The target is a Wzt C-terminal domain-containing protein from Bacillales: MINSITICENITKEFKSINEKKIFTPKDAHVCALIELSKIEEDTYINIEWTIDDSKQEIIGIYQLPLIGKEDNSRFAVAGLDIQLLLSENIIYKTSQIKVTVYLDSNIEYKISNDFIVKPYIAYKGNKIKSINLHTSSKEWEI

The starting binder is a nanobody of 113 residues: QVQLVESGGGLVQPGRSLRLSCAASGYTFRIFLMAWYRQAPGKQRELVASISIDGSTHYADSVKGRFTISRDNGKNTVYLQMNSLKPEDTAVYYCNVGASNYWGQGTQVTVSS

Predicted structure:
């Protein structure tokens, strides 16, 4: 079963989250999802889908891993979303809620989700108009 | 929802050509690697060709020089141009979003005299 999804900046070699947060900006290279699993006793696949959580529900990241079945074992899966690619391709051009959804092929009716915010700009302290003068993107005007 | 729809399969004689198409929707096509796989009866599904987001291509040795994968990001479509077809190319051909469980329904290619 899928126990939890933790949204963070990075993950250690021991599968511990680093800097859990819900807001990401152009200073971030990627978003990490740390997924805790238990009781995967039959071979299956884990599916991890990243969606812009708006009226279109457009999928912007897909990740699938094979899982070998084991008796009563706690396990982790890790997935990332490339923020810089999404920004450079103008896929995220305004403040957006992103949803990560996780499910197993062995039980597609049981889906677990978490969400976070991506801001496509960095605001400077004080006047946002000065930020536009230093950068060529109109998105730096919006906060 | 992700949808992949293959077309362009058929029955052709050896040495002829076919062009397969895969129309994609439900995801941001231009930022995904796309692939063609094939499965002959009694065999495992095998990679035929892939094309990455920057246009870089990879081919199985058995099709290199005869097949060309391409993409049109404006039409959300990936193509497989299959030239100099051989009986060994007979299979169901599947479109795949790379590193995912999203597959098309498949299109049959049969190469026989």

Numbering runs sequentially along each chain, not by an antibody scheme. The site takes in the target's loop and strand from Gln57 to Gln64, neighboring strand residues such as Asn47 and Glu49, and a helix and loop around Leu85 to Ile91. The binder's CDR1 pairs its backbone with target Ile59 and reaches toward the helix, while CDR3 lies by target Ile62, Gln64 and Glu49. All structures and outcomes here are computed, and none comes from an assay. Each trial edits the best design so far, the template.

## Trial 1: positions 100 and 102

Relative to the template, changing serine 100 to aspartate and tyrosine 102 to leucine weakens the predicted association. Both original CDR3 residues rest on target Ile62, and Tyr102 also hydrogen-bonds to target Glu49. Leucine cannot make that bond, and aspartate brings charge to a nonpolar contact, but the variant has no reliable pose and either edit could be responsible.

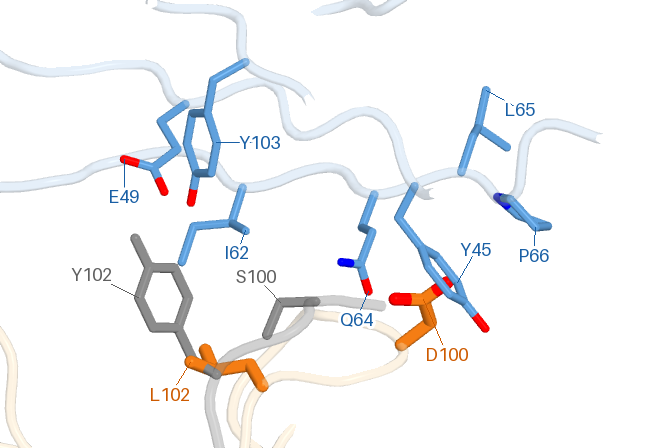
Asp100 and Leu102 overlaid on the template pose near target Glu49 and Ile62, with old side chains gray, new ones orange and target residues blue. Here and below, any dashes link polar atoms that lie close in one sampled model; the text goes by what most predictions agree on, which may be fewer bonds.

## Trial 2: position 32

The phenylalanine 32 to leucine variant is predicted to perform worse than the template. The CDR1 ring lies across target Ile60, Gly61 and Ile62. Leucine may cover that stretch less well in this setting, though its placement is uncertain.

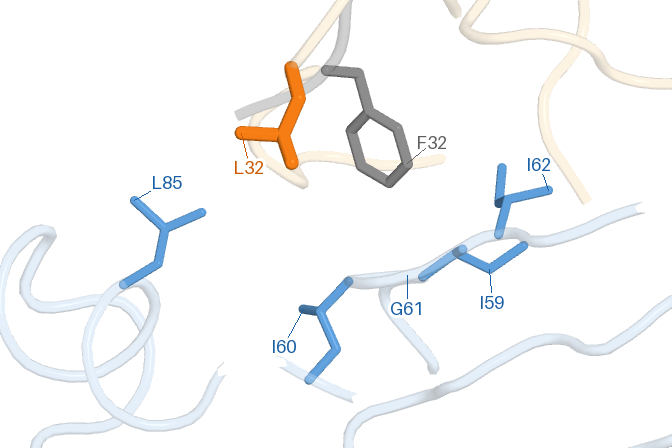
Phenylalanine 32 to leucine, overlaid on the template pose beside target Ile60, Gly61 and Ile62.

## Trial 3: position 31

With isoleucine 31 changed to valine, one would expect weaker binding than the template's. Binder Ile31 sits among target Ile60, Leu85 and Ile91, bridging strand and helix. Valine is a carbon shorter and presumably underfills this hydrophobic patch, but there is no dependable pose to confirm it.

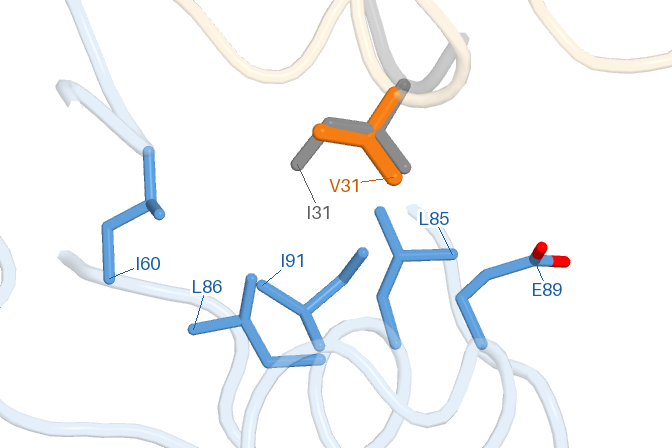
Isoleucine 31 to valine, with target Ile60, Leu85 and Ile91.

## Trial 4: position 28

Per the model, threonine 28 to valine probably boosts affinity. This CDR1 residue gives up its hydrogen bond to target Glu58 and instead packs against Glu58 and Ile60, keeping its Ile91 contact and its backbone bond to Ile59. Binder Phe32 now reaches target Ile59 too. A methyl seems to suit this isoleucine-lined spot better than a hydroxyl, and Val28 enters the template.

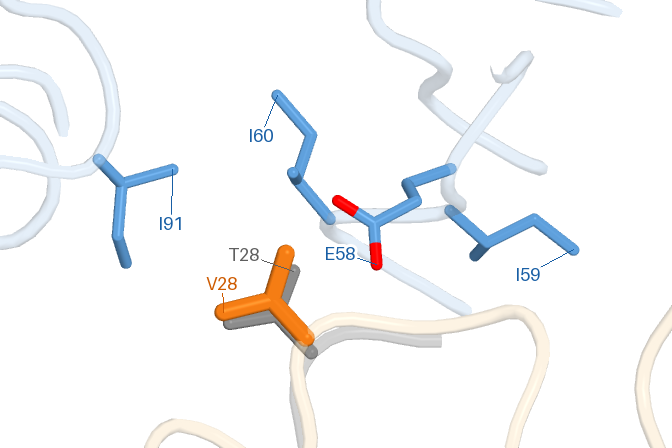
Threonine 28 to valine, with target Glu58, Ile59, Ile60 and Ile91.

## Trial 5: position 100

Were the binder to take on serine 100 to aspartate alone, the predicted result would be a large loss of binding. The variant cannot be placed with confidence, but Ser100 lies against target Ile62, where a carboxylate would likely shed water without finding a partner. This edit may also have contributed in trial 1.

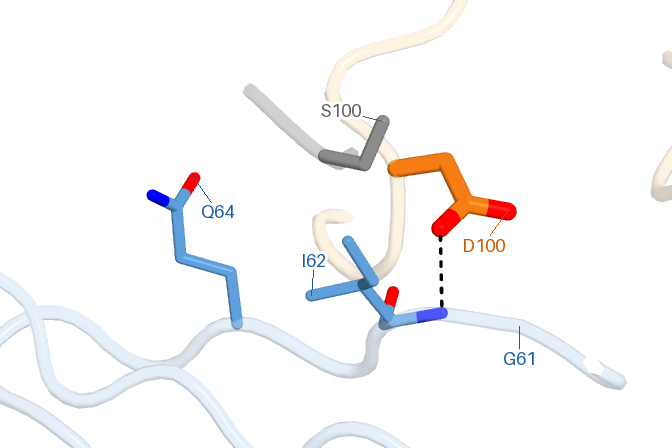
Serine 100 to aspartate, with target Gly61, Ile62 and Gln64.

## Trial 6: positions 27 and 32

Tyrosine 27 to tryptophan with phenylalanine 32 to tryptophan, versus the template: much weaker in the prediction. Binder Tyr27 leans on target Ile59, and Phe32 covers the target from Ile59 to Ile62. Larger rings may crowd CDR1 away from its backbone pairing, although no convincing pose emerges and the edits cannot be separated.

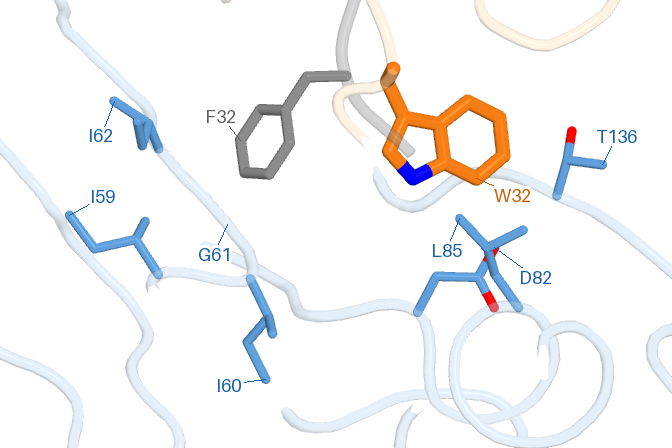
Phenylalanine 32 to tryptophan, overlaid on the template pose near target Ile59 to Ile62 and Leu85.

## Trial 7: positions 27 and 32

Together, tyrosine 27 to isoleucine and phenylalanine 32 to leucine strengthen the modelled association relative to the template. Ile27 keeps the contact with target Ile59, while Leu32 touches only Ile59 and Gly61. Elsewhere, binder Val2 gains a contact with target Ile59, and binder Asn101 hydrogen-bonds to target Gln64 and Asp105. Smaller side chains may let the nanobody settle differently. Leu32 was unfavorable beside Tyr27 and Thr28 in trial 2, so its effect may depend on its neighbors. Both edits are carried forward.

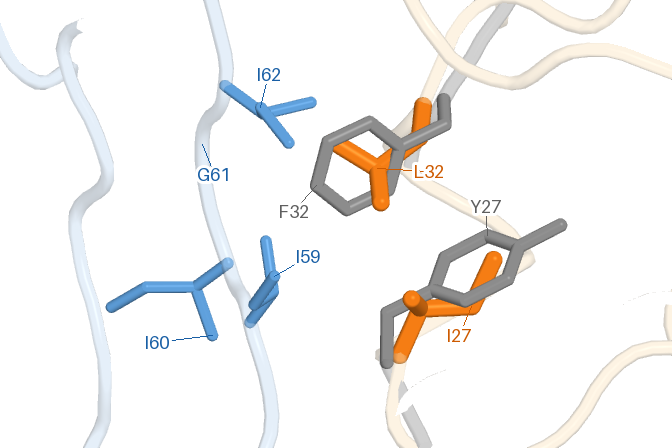
Tyrosine 27 to isoleucine and phenylalanine 32 to leucine, with target Ile59 to Ile62.

## Trial 8: positions 30, 53 and 101

The variant combining arginine 30 to proline, isoleucine 53 to leucine and asparagine 101 to isoleucine is predicted to perform far worse than the template. Proline cannot replace Arg30's salt bridge to target Glu89, nor isoleucine Asn101's hydrogen bonds to target Asn47, Gln64 and Asp105. The CDR2 edit reshapes a side chain that meets target Leu85. The pose is unresolved, as is each edit's share in the loss.

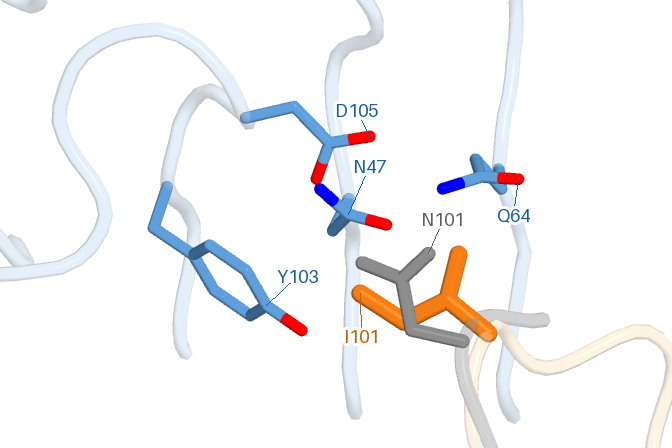
Asparagine 101 to isoleucine, overlaid on the template pose near target Asn47, Gln64 and Asp105.

## Trial 9: positions 27 and 30

One would expect isoleucine 27 to tryptophan plus arginine 30 to threonine to bind far more weakly than the template. Tryptophan again puts bulk beside target Ile59, while threonine lacks the charge and reach of arginine for target Glu89. Either could matter, and there is no trustworthy pose to decide between them.

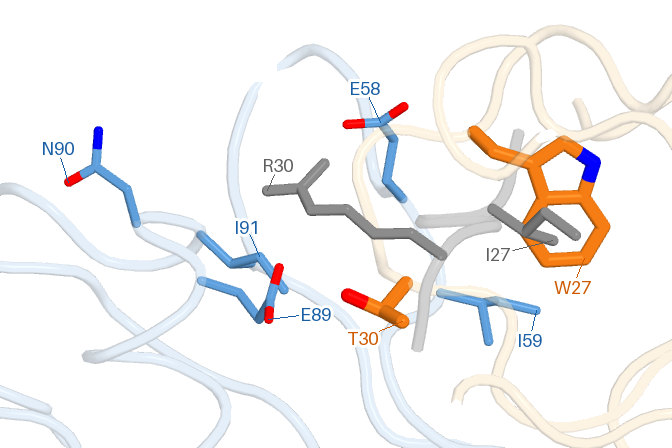
Trp27 and Thr30 overlaid on the template pose near target Ile59, Glu89 and Ile91.

## Trial 10: positions 31, 100 and 102

Per the model, the combination of isoleucine 31 to tryptophan, serine 100 to histidine and tyrosine 102 to tryptophan probably lowers affinity sharply. Ile31 is already hemmed in by target Ile60, Leu85, Glu89 and Ile91, and both CDR3 positions adjoin target Ile62. Every edit adds bulk, so crowding is plausible, but the model finds no firm placement.

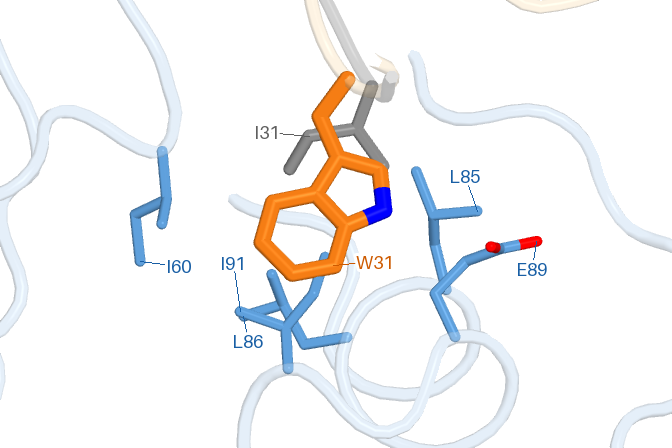
Isoleucine 31 to tryptophan, overlaid on the template pose among target Ile60, Leu85, Glu89 and Ile91.

## Trial 11: positions 28 and 32

Were the binder to take on valine 28 to arginine and leucine 32 to phenylalanine, a large loss of binding would be expected. Arg28 forms a salt bridge with target Glu58 but leaves Ile60, and Phe32 again spans target Ile59 to Ile62. Meanwhile binder Ile27 loses target Ile59, binder Arg30 loses target Ile91, and binder Ile31 loses target Leu85. The new contacts apparently fail to pay for looser packing along CDR1.

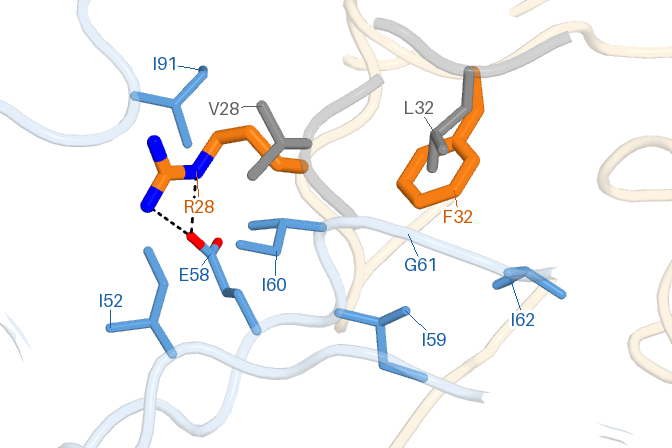
Valine 28 to arginine and leucine 32 to phenylalanine, with target Glu58 to Ile62 and Ile91.

## Trial 12: positions 27 and 101

Isoleucine 27 to tyrosine with asparagine 101 to serine, versus the template: predicted to be much weaker. A ring returns beside target Ile59, and the shorter serine is unlikely to span target Asn47, Gln64 and Asp105 as asparagine does. With the pose in doubt, neither change can be singled out.

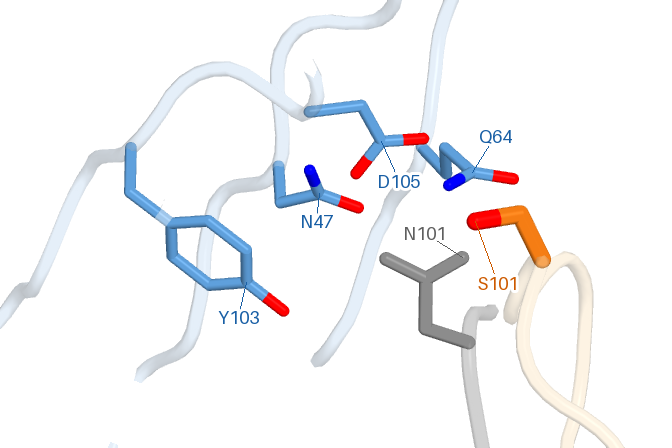
Asparagine 101 to serine, overlaid on the template pose near target Asn47, Gln64 and Asp105.

## Trial 13: position 101

Relative to the template, asparagine 101 to aspartate weakens the computed association. The side chain keeps its hydrogen bond to target Gln64 but loses those to Asn47 and Asp105. It also sets a negative charge close to target Asp105, so repulsion probably contributes.

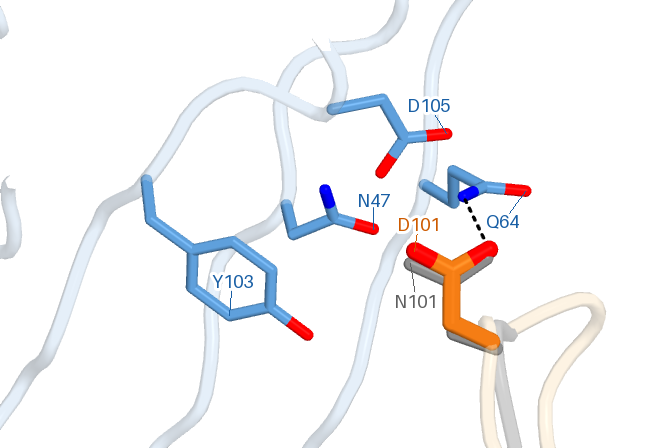
Asparagine 101 to aspartate, with target Asn47, Gln64 and Asp105.

## Trial 14: position 30

The arginine 30 to serine variant performs worse than the template in the model. Arginine pairs with the carboxylate of target Glu89, hydrogen-bonds to its backbone and lies along Ile91, whereas serine only grazes Ile91. This isolated edit suggests that length and positive charge are useful here, consistent with trials 8 and 9.

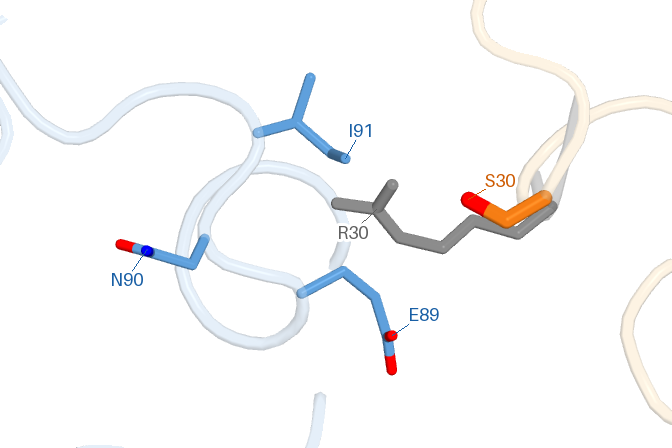
Arginine 30 to serine, with target Glu89, Asn90 and Ile91.

## Trial 15: positions 99, 101 and 102

With alanine 99 to phenylalanine, asparagine 101 to serine and tyrosine 102 to lysine, one would expect tighter binding than the template's. Lys102 replaces a hydrogen bond to target Glu49 with a salt bridge and still rests on Ile62, though no longer on Ile59. Ser101 bonds only to target Asn47, and Phe99, like alanine, scarcely meets target Gln64. Binder Val97 gains a contact with target Ile62.

The salt bridge is an attractive explanation, but no variant isolates it. Ser101 is evidently acceptable in this company, which hints that Tyr27 was the difficulty in trial 12. All three edits are kept.

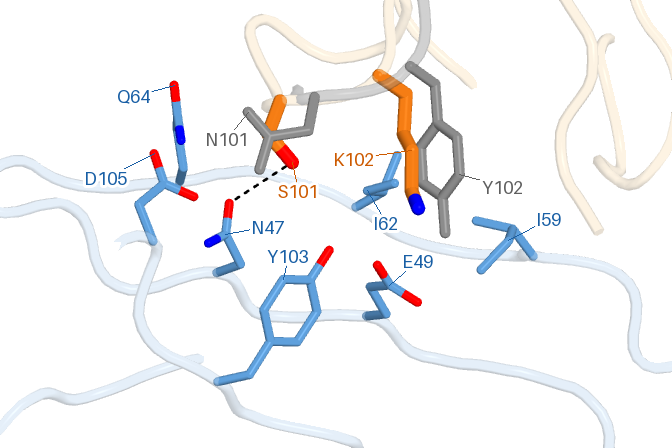
Asparagine 101 to serine and tyrosine 102 to lysine, with target Asn47, Glu49 and Ile62.

## What this target wants

The best design comes from trial 15 and differs from the start by Ile27, Val28, Leu32, Phe99, Ser101 and Lys102. It is predicted to bind far better than the starting nanobody, with a moderately confident interface.

Its sequence is: QVQLVESGGGLVQPGRSLRLSCAASGIVFRILLMAWYRQAPGKQRELVASISIDGSTHYADSVKGRFTISRDNGKNTVYLQMNSLKPEDTAVYYCNVGFSSKWGQGTQVTVSS

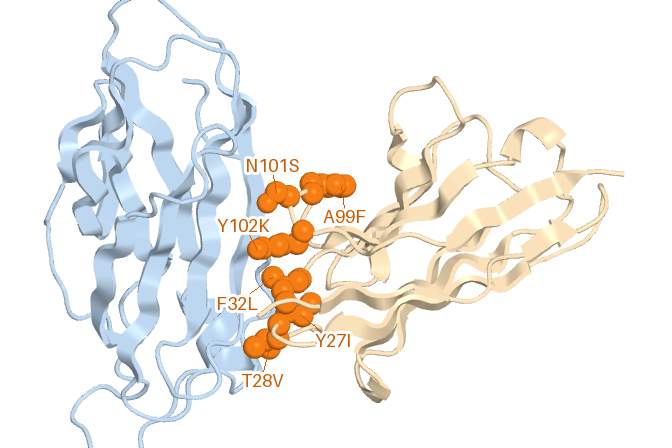
The whole final complex, target pale blue and binder pale orange, with side chains that differ from the start as orange spheres.

The predictions favor a CDR1 whose backbone pairs with target Ile59 through Gly26 and Val28, surrounded by aliphatic side chains. Valine suits binder position 28, against target Ile60 and Ile91, and isoleucine suits 31, reaching target Leu85. Ile27 and Leu32 are favored as a pair. On either flank, the preferred design meets a target glutamate with a long basic residue: Arg30 for Glu89 and, less directly tested, Lys102 for Glu49. In CDR3, the predictions favor serine at 100, against target Ile62, and a neutral hydrogen-bonding residue at 101.

They argue against aspartate at binder positions 100 or 101 and against shortening Arg30 or Ile31. Every variant with a new tryptophan also fares much worse, as does the one with arginine at 28 despite its salt bridge, though these changes appear only alongside other edits.